# Editing an antibody against the SMARCAL1 HARP domain

The target was the HARP domain of bovine SWI/SNF-related matrix-associated actin-dependent regulator of chromatin subfamily A-like protein 1 (SMARCAL1).

Target sequence: VVGSQQGRCIRNGERFQVKIGYNEALIAVFKSLPSRSYDPATKTWNFSMTDYGPLMKAAQRLPGITLQPLE

Starting antibody Fv, numbered sequentially along each chain: VH: EVQLVQSGAEVKKPGASVKVSCKASGYTLTDYSMHWVRQAPGQGLEWIGYIDPAYGKTTYRRKFQGRVTMTADTSTSTVYMELSSLRSEDTAVYYCAREDGNLNAFDYWGQGTLVTVSS VL: DVQVTQSPSSLSASVGDRVTITCRSSQSSLFPFLKTTASWYLHKPGKAPQLLIYETSKRASGVPDRFSGSGSGTDFTLTISSLQPEDFATYYCQQEYVNRYTFGQGTKVEIK

Structure prediction before any mutation:
């Protein structure tokens, strides 16, 4: 893998947003999460905190990306 | 009101190319991905691929890789699908369809474009 | 590519009948801890397909409550609780796997 795409999670109450540039494999993960919410105007995805564990677990298994965990 | 209006029917010979347009209205084109789906006579629906107009990113069903090109013109709110090296089995009605990311499904469809490939 | 098989391929039914269509895919989700969903479409000759069900069980806007969906893993079901004259059509399930979409071969529901 050449390079690693960096992103991070931002929590807002009971939901969190993933801040990362376009990544096809990660979008496939987002589509498989039941709490996904997509904002077309900002091109951003957010989720219930109940999907944080599965999302981070999946992202750790994808090559070429790193998501900083929530504090 | 969301509408997807496609270009008119085409008759082509084998080996030629066809370019079908899909003009979107009632929403901002770059907010949603646009898919193409076809139905050959007596057959079911077959997904071809999609374009994300915000990024110009495309994903195609593997059997069409190398023969299909999807493009978007945001200034005219129009998506195009070009299929090359046409064969008789490419005769079908071609639909554009909008994907809503929240649904992971196609919520609005064009009226369809009949493409006939005959010698 | 994921293969999606519907059963039955066709059926004959009367107005008022309960109709059940099944959909099975060759793949579940990318990771076992993620959920797989299906969507369902209605298609009549000369018309564009119409979304009925998304995320396995959620009805699209304007879809009557006689349509319901269920399932998990690789097996999904569309149920029409009381068939109406306008429901005679071909029904397609659809699944997404790694940003690629596959329709089932379709189920034609015909008047008996």

All structures and binding changes described here were predicted by computer, with nothing measured at the bench.

Round 1. The first edit was F to W at position L:33 (L: and H: mark the antibody's light and heavy chains, and target residues have no prefix). This CDR-L1 phenylalanine lay against P54, K57 and A58 on a target helix. The variant came out ahead in the prediction and became the incumbent. Tryptophan kept those contacts, reached R61 and hydrogen-bonded to the P54 backbone, so its larger ring and NH group probably both contributed.

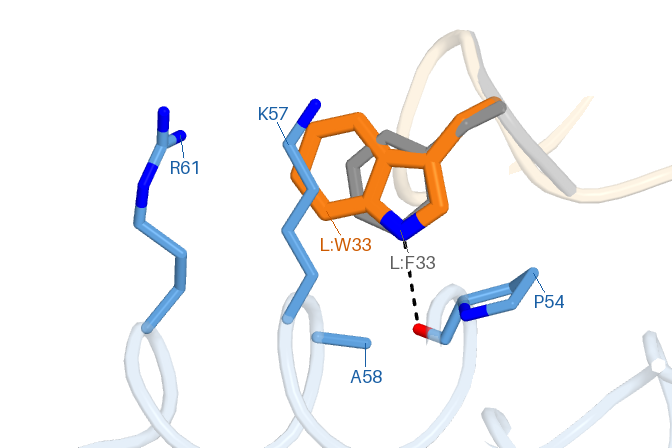
F to W at position L:33 beside P54, K57, A58 and R61, with the old side chain gray, the new one orange and target residues blue. In every panel, a dashed line is a polar contact in that particular model; a bond that most other predictions lack is treated as absent in the text.

Round 2. Next came F to D at position L:31, whose ring rested on A58, R61 and L62. The predicted effect was strongly negative, and the incumbent stayed. The antibody could no longer be placed on the target with confidence. Although aspartate could in principle pair with R61, losing the hydrophobic ring probably mattered much more.

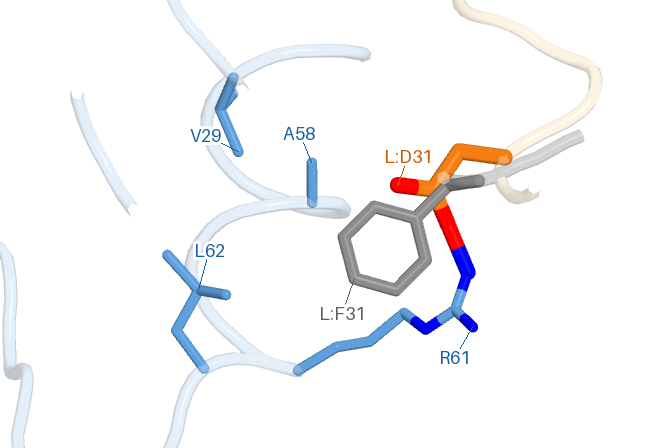
F to D at position L:31, with target V29, A58, R61 and L62.

Round 3. W to Y at position L:33 replaced the tryptophan that touched P54, K57, A58 and R61 and bonded to the P54 backbone. Tyrosine came out far behind in the prediction and was dropped. No reliable model of the complex emerged. One possibility is that the hydroxyl at the ring's tip fitted poorly against this helix.

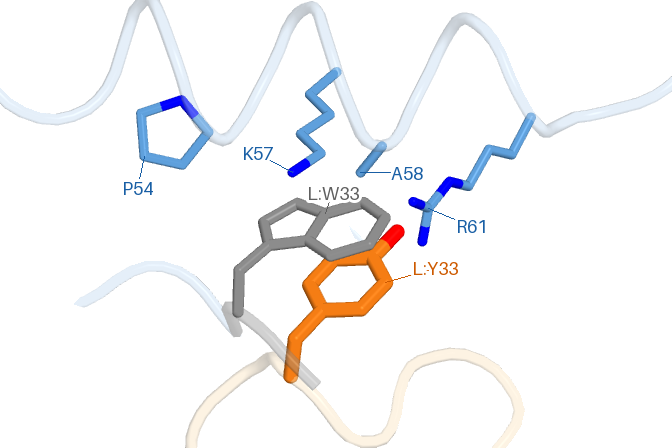
W to Y at position L:33, near target P54, K57, A58 and R61.

Round 4. Two CDR-L3 edits came together: N to L at position L:99 and R to M at position L:100. The asparagine hydrogen-bonded to K31 and the E24 backbone and touched A28, while the arginine only grazed E24. The pair was predicted to be highly deleterious, and neither was kept. The binding geometry became uncertain. Leucine's side chain cannot form hydrogen bonds and methionine lacks arginine's charge, so either edit could have been responsible.

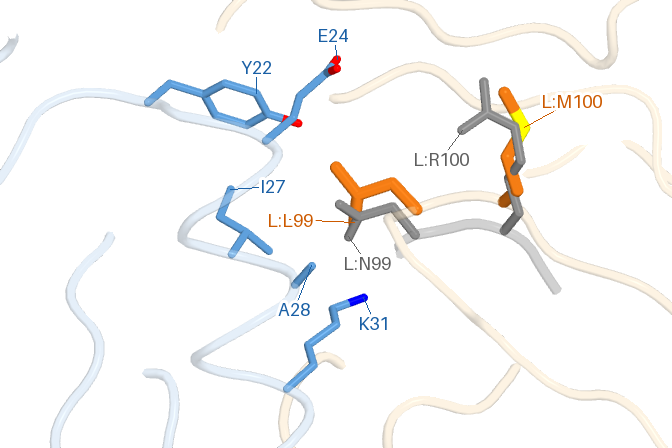
N to L at position L:99 and R to M at position L:100, with target Y22, E24, I27, A28 and K31.

Round 5. In CDR-H2, D to W at position H:52 replaced an aspartate that hardly reached Y22. The edit was predicted to be beneficial and was carried forward. Tryptophan settled against Y22, I27, Y38 and W45, and its neighbors gained hydrogen bonds to Y22 and K43. Covering this largely aromatic patch probably outweighed the packing lost between H:N102 and Y38 and between L:N99 and A28.

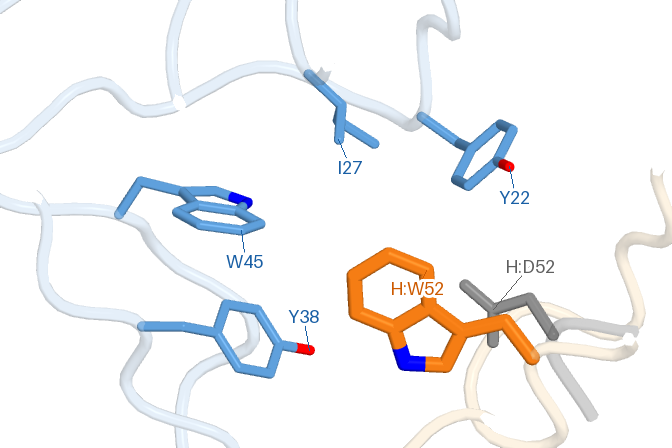
D to W at position H:52, among target Y22, I27, Y38 and W45.

Round 6. K to L at position H:57 changed a lysine that leaned on Y22. The prediction put this variant far behind, so lysine remained. Leucine still touched Y22, but H:Y55 lost that residue, H:W52 lost W45 and H:A54 lost its backbone bond to K43. CDR-H2 may have shifted, though with other contacts gained elsewhere, these changes did not fully explain so large a drop.

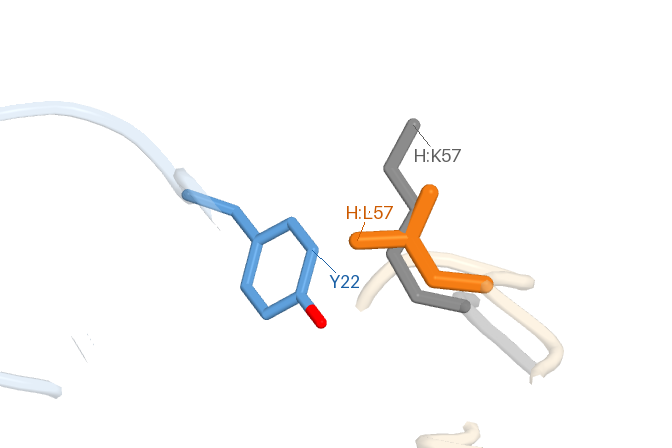
K to L at position H:57, next to target Y22.

Round 7. Y to W at position L:101 replaced a CDR-L3 tyrosine that hydrogen-bonded to K31. This was predicted to be harmful, and the incumbent stood. Tryptophan made only glancing contact with K31. The likely reason is that a tyrosine hydroxyl can accept a hydrogen bond from lysine, whereas tryptophan has no equivalent oxygen.

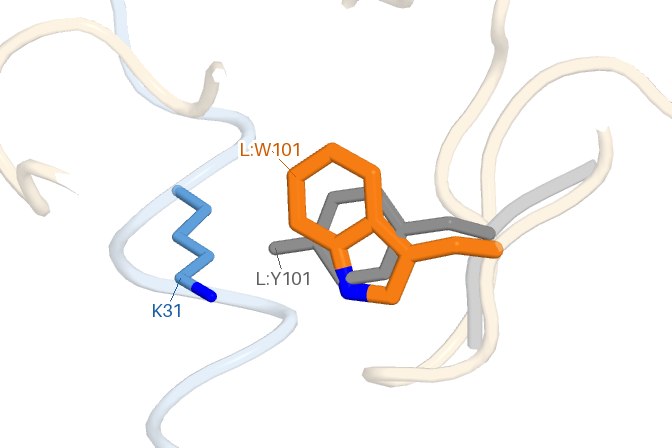
Y to W at position L:101, next to target K31.

Round 8. W to F at position L:33 undid the first edit, removing the indole that spanned the helix from P54 to R61. The change was predicted to be neutral, and tryptophan stayed. Phenylalanine held P54, K57 and A58 without the backbone bond or the R61 contact. Those extras seemed to matter less now, perhaps because H:W52 supported the interface elsewhere.

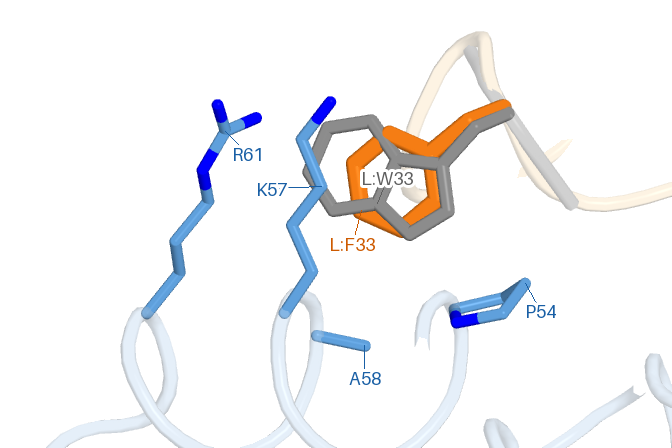
W to F at position L:33, with target P54, K57, A58 and R61.

Round 9. In CDR-H3, N to D at position H:102 altered a residue that hydrogen-bonded to R36 through its own backbone and also bonded to the backbone of Y38. The predicted effect was probably negative, and the edit was set aside. Aspartate preserved both bonds and added contact with S37, so the contacts offered no clear explanation.

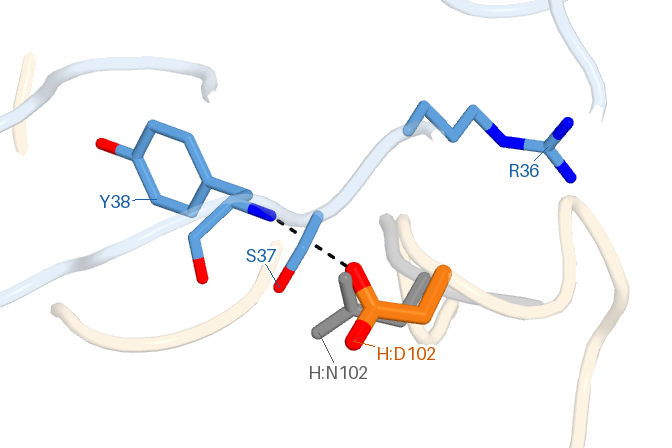
N to D at position H:102, alongside target R36, S37 and Y38.

Round 10. G to Y at position H:101 added a side chain to a CDR-H3 residue that met the target only through a backbone bond to R36. It came out slightly ahead in the prediction and became the incumbent. The bond survived, and the ring lay against K31, Y38 and W45. Meanwhile H:W52 lost W45, and CDR-H2 lost hydrogen bonds to K43, a trade that may explain why the gain was small.

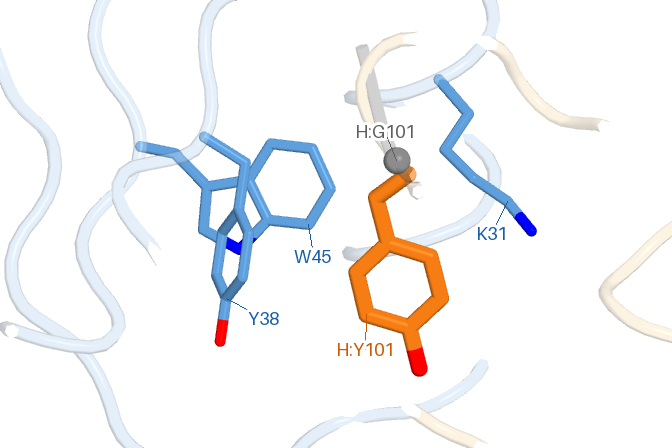
G to Y at position H:101, among target K31, Y38 and W45.

Round 11. This round combined Y to H at position H:101 with W to F at position L:33. The tyrosine touched K31, Y38 and W45, and the tryptophan covered P54, K57, A58 and R61. Together the edits were predicted to be slightly helpful, and both were kept. Histidine retained Y38, W45 and the backbone bond to R36 but let go of K31, while phenylalanine gave up R61 and the P54 bond. H:A54 regained its bond to K43. The contacts gave no obvious reason for the gain, and neither edit could be credited alone.

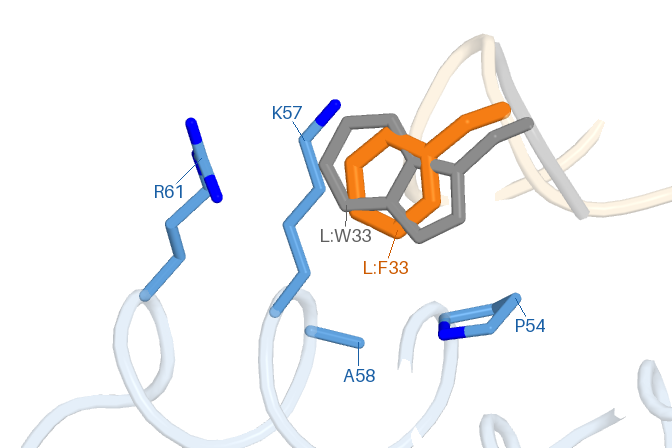
W to F at position L:33, beside target P54, K57, A58 and R61.

Round 12. W to D at position H:52 restored the original aspartate in place of a ring that touched Y22, I27 and Y38. The variant came out about level in the prediction, so tryptophan remained. Aspartate contacted only Y22, while H:H101 picked up K31 and H:D31 formed a salt bridge with K43. The tryptophan had been predicted to help when H:101 was glycine, which suggests that rings at these two positions did overlapping jobs.

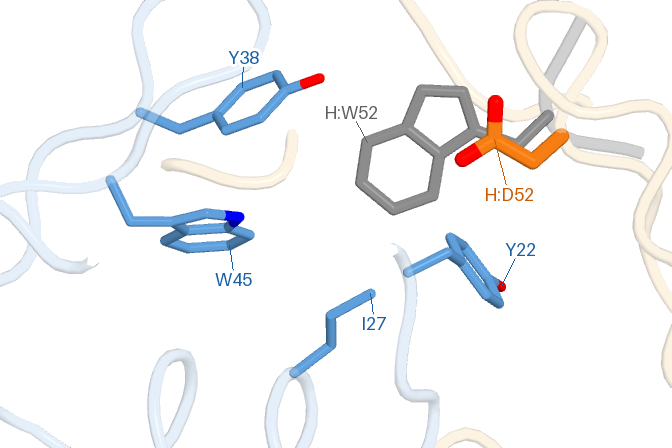
W to D at position H:52, with target Y22, I27, Y38 and W45.

Round 13. F to Y at position L:31 added a hydroxyl to the ring that sat on A58, R61 and L62. The edit was predicted to be deleterious and was discarded. Tyrosine touched A25 and L62, and L:F33 slid from P54 and K57 toward R61 and L62. The polar tip probably suited this hydrophobic spot poorly, shifting CDR-L1 along the helix.

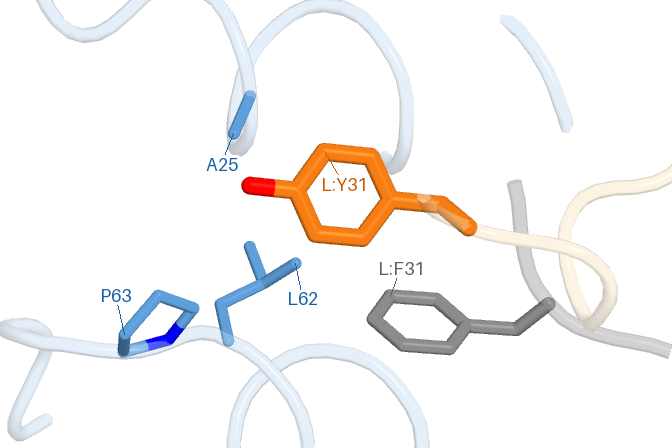
F to Y at position L:31 near target A25, L62 and P63, with the old binder laid onto the new pose.

Round 14. In CDR-H1, D to M at position H:31 replaced an aspartate resting against P40. It was predicted to be harmless but brought no advantage, leaving the incumbent in place. Methionine touched both P40 and A41, while H:H101 lost W45 and L:N99 lost its bond to K31. A negative charge was apparently not essential beside this target loop.

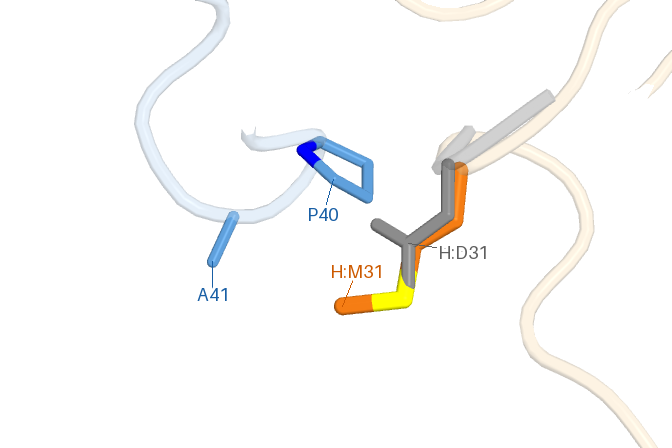
D to M at position H:31, near target P40 and A41.

Round 15. N to W at position H:102 replaced the asparagine that touched Y38 and hydrogen-bonded to R36 and the Y38 backbone. The predicted effect was severely negative, and asparagine stayed. There was no trustworthy bound structure to inspect. Bonding to the target's backbone requires a close approach, which plausibly left no room for a bulky indole.

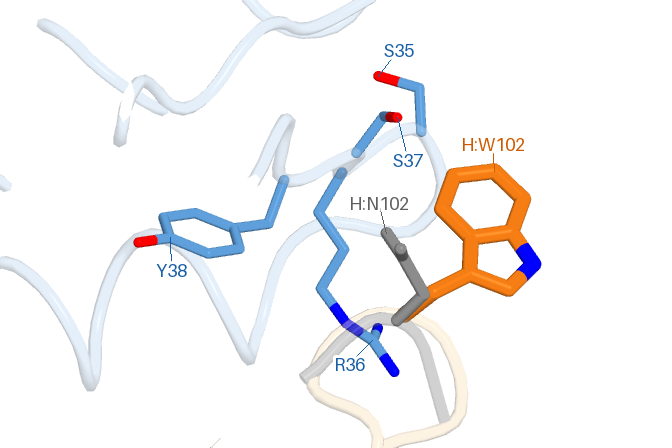
N to W at position H:102, with target S35, R36, S37 and Y38.

Round 16. H to Y at position H:101 was paired with P to G at position L:32. The histidine touched Y38 and W45 and bonded to R36 through its backbone, whereas the proline had no consistent target contact. The prediction was essentially unchanged, and neither edit was adopted. Tyrosine kept histidine's contacts and added I27 and K31, and glycine found no lasting partner. Either the extra packing added little, or a more flexible CDR-L1 offset it.

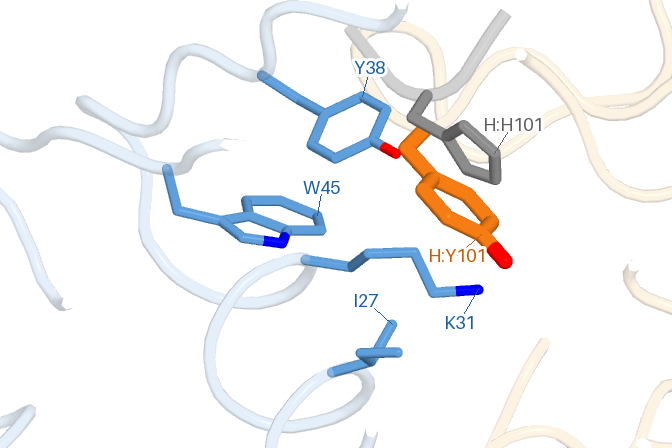
H to Y at position H:101, among target I27, K31, Y38 and W45.

Round 17. L to E at position H:103 changed a CDR-H3 leucine that only brushed R36. The edit was predicted to be neutral and was not carried forward. Glutamate made equally faint contact and formed no salt bridge. This position probably lay too far toward the edge of the interface for an opposite charge to help.

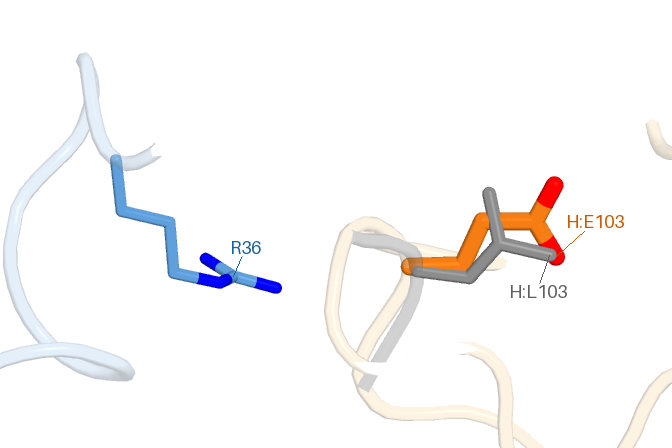
L to E at position H:103, near target R36.

Round 18. N to W at position L:99 replaced the asparagine that hydrogen-bonded to K31 and the E24 backbone. The variant came out behind in the prediction and was dropped. Tryptophan kept the E24 bond and pressed against E24, I27 and K31, but no longer hydrogen-bonded to the lysine. Although H:N104 gained bonds to K31, other residues lost contacts with Y22, V29 and W45. The large ring may have disturbed a polar network that asparagine fitted well.

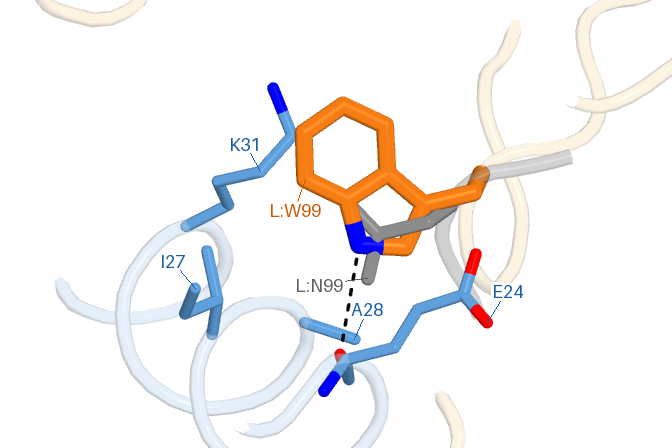
N to W at position L:99, with target E24, I27, A28 and K31.

Round 19. F to L at position L:31 exchanged the ring on A58, R61 and L62 for a smaller hydrophobic side chain. This was predicted to be harmful, and the incumbent held. Leucine reached only L62, and L:F33 lost P54 while gaining R61. Hydrophobicity alone seemed insufficient here without phenylalanine's length and flat shape.

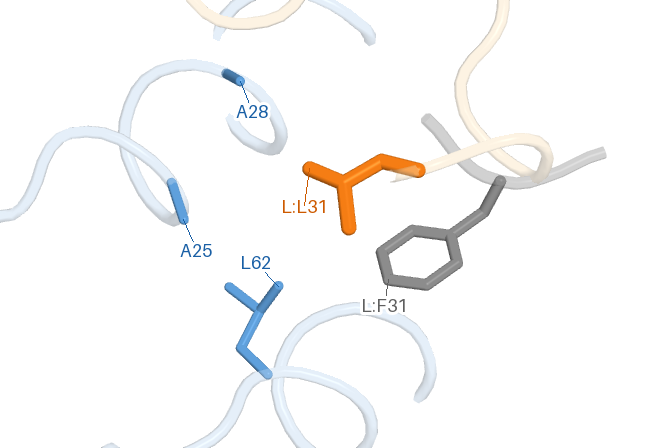
F to L at position L:31 near target A25, A28 and L62, with the old binder laid onto the new pose.

The best design overall was the incumbent from round 11, which came out far ahead of the start in the prediction and had a confidently modelled interface. Its net edits were D to W at position H:52 and G to H at position H:101, since L:33 had returned to phenylalanine.

Final sequence: VH: EVQLVQSGAEVKKPGASVKVSCKASGYTLTDYSMHWVRQAPGQGLEWIGYIWPAYGKTTYRRKFQGRVTMTADTSTSTVYMELSSLRSEDTAVYYCAREDHNLNAFDYWGQGTLVTVSS VL: DVQVTQSPSSLSASVGDRVTITCRSSQSSLFPFLKTTASWYLHKPGKAPQLLIYETSKRASGVPDRFSGSGSGTDFTLTISSLQPEDFATYYCQQEYVNRYTFGQGTKVEIK

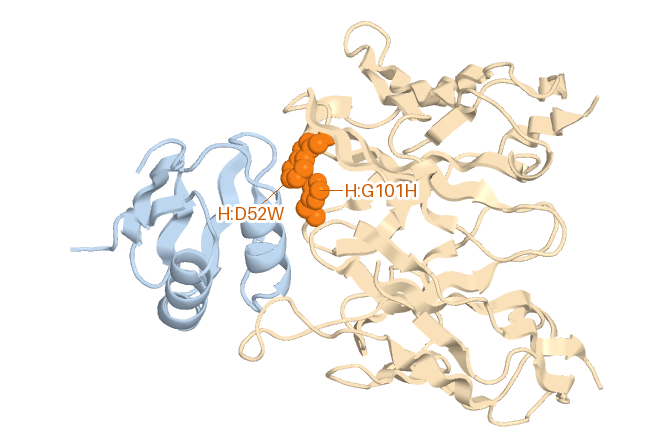
The final complex, with the target pale blue, the binder pale orange and the side chains that differ from the start as orange spheres.

Against this target, the predictions favored hydrophobic rings on the helix running from P54 to R61. L:31 did best as phenylalanine, with tyrosine and leucine behind and aspartate far behind. L:33 accepted phenylalanine or tryptophan but not tyrosine. They also favored aromatic cover for the patch formed by Y22, I27, Y38 and W45, supplied by tryptophan at H:52 and histidine or tyrosine at H:101. Those rings appeared partly redundant, as the tryptophan became dispensable once the histidine was present.

At the polar contacts, the predictions favored keeping the original side chains: L:N99 and L:Y101 as hydrogen-bond partners for K31, and a compact, probably uncharged H:N102 against R36 and Y38. They also strongly preferred lysine to leucine at H:57, beside Y22. The salt bridges from H:E99 to K31 and from L:E55 to R36 appeared in both the starting and final models but were never tested, while H:31 and H:103 each tolerated the one edit tried. The changes to avoid, by these predictions, were adding a hydroxyl to the CDR-L1 rings and putting tryptophan in place of the hydrogen-bonding side chains at L:99, L:101 or H:102.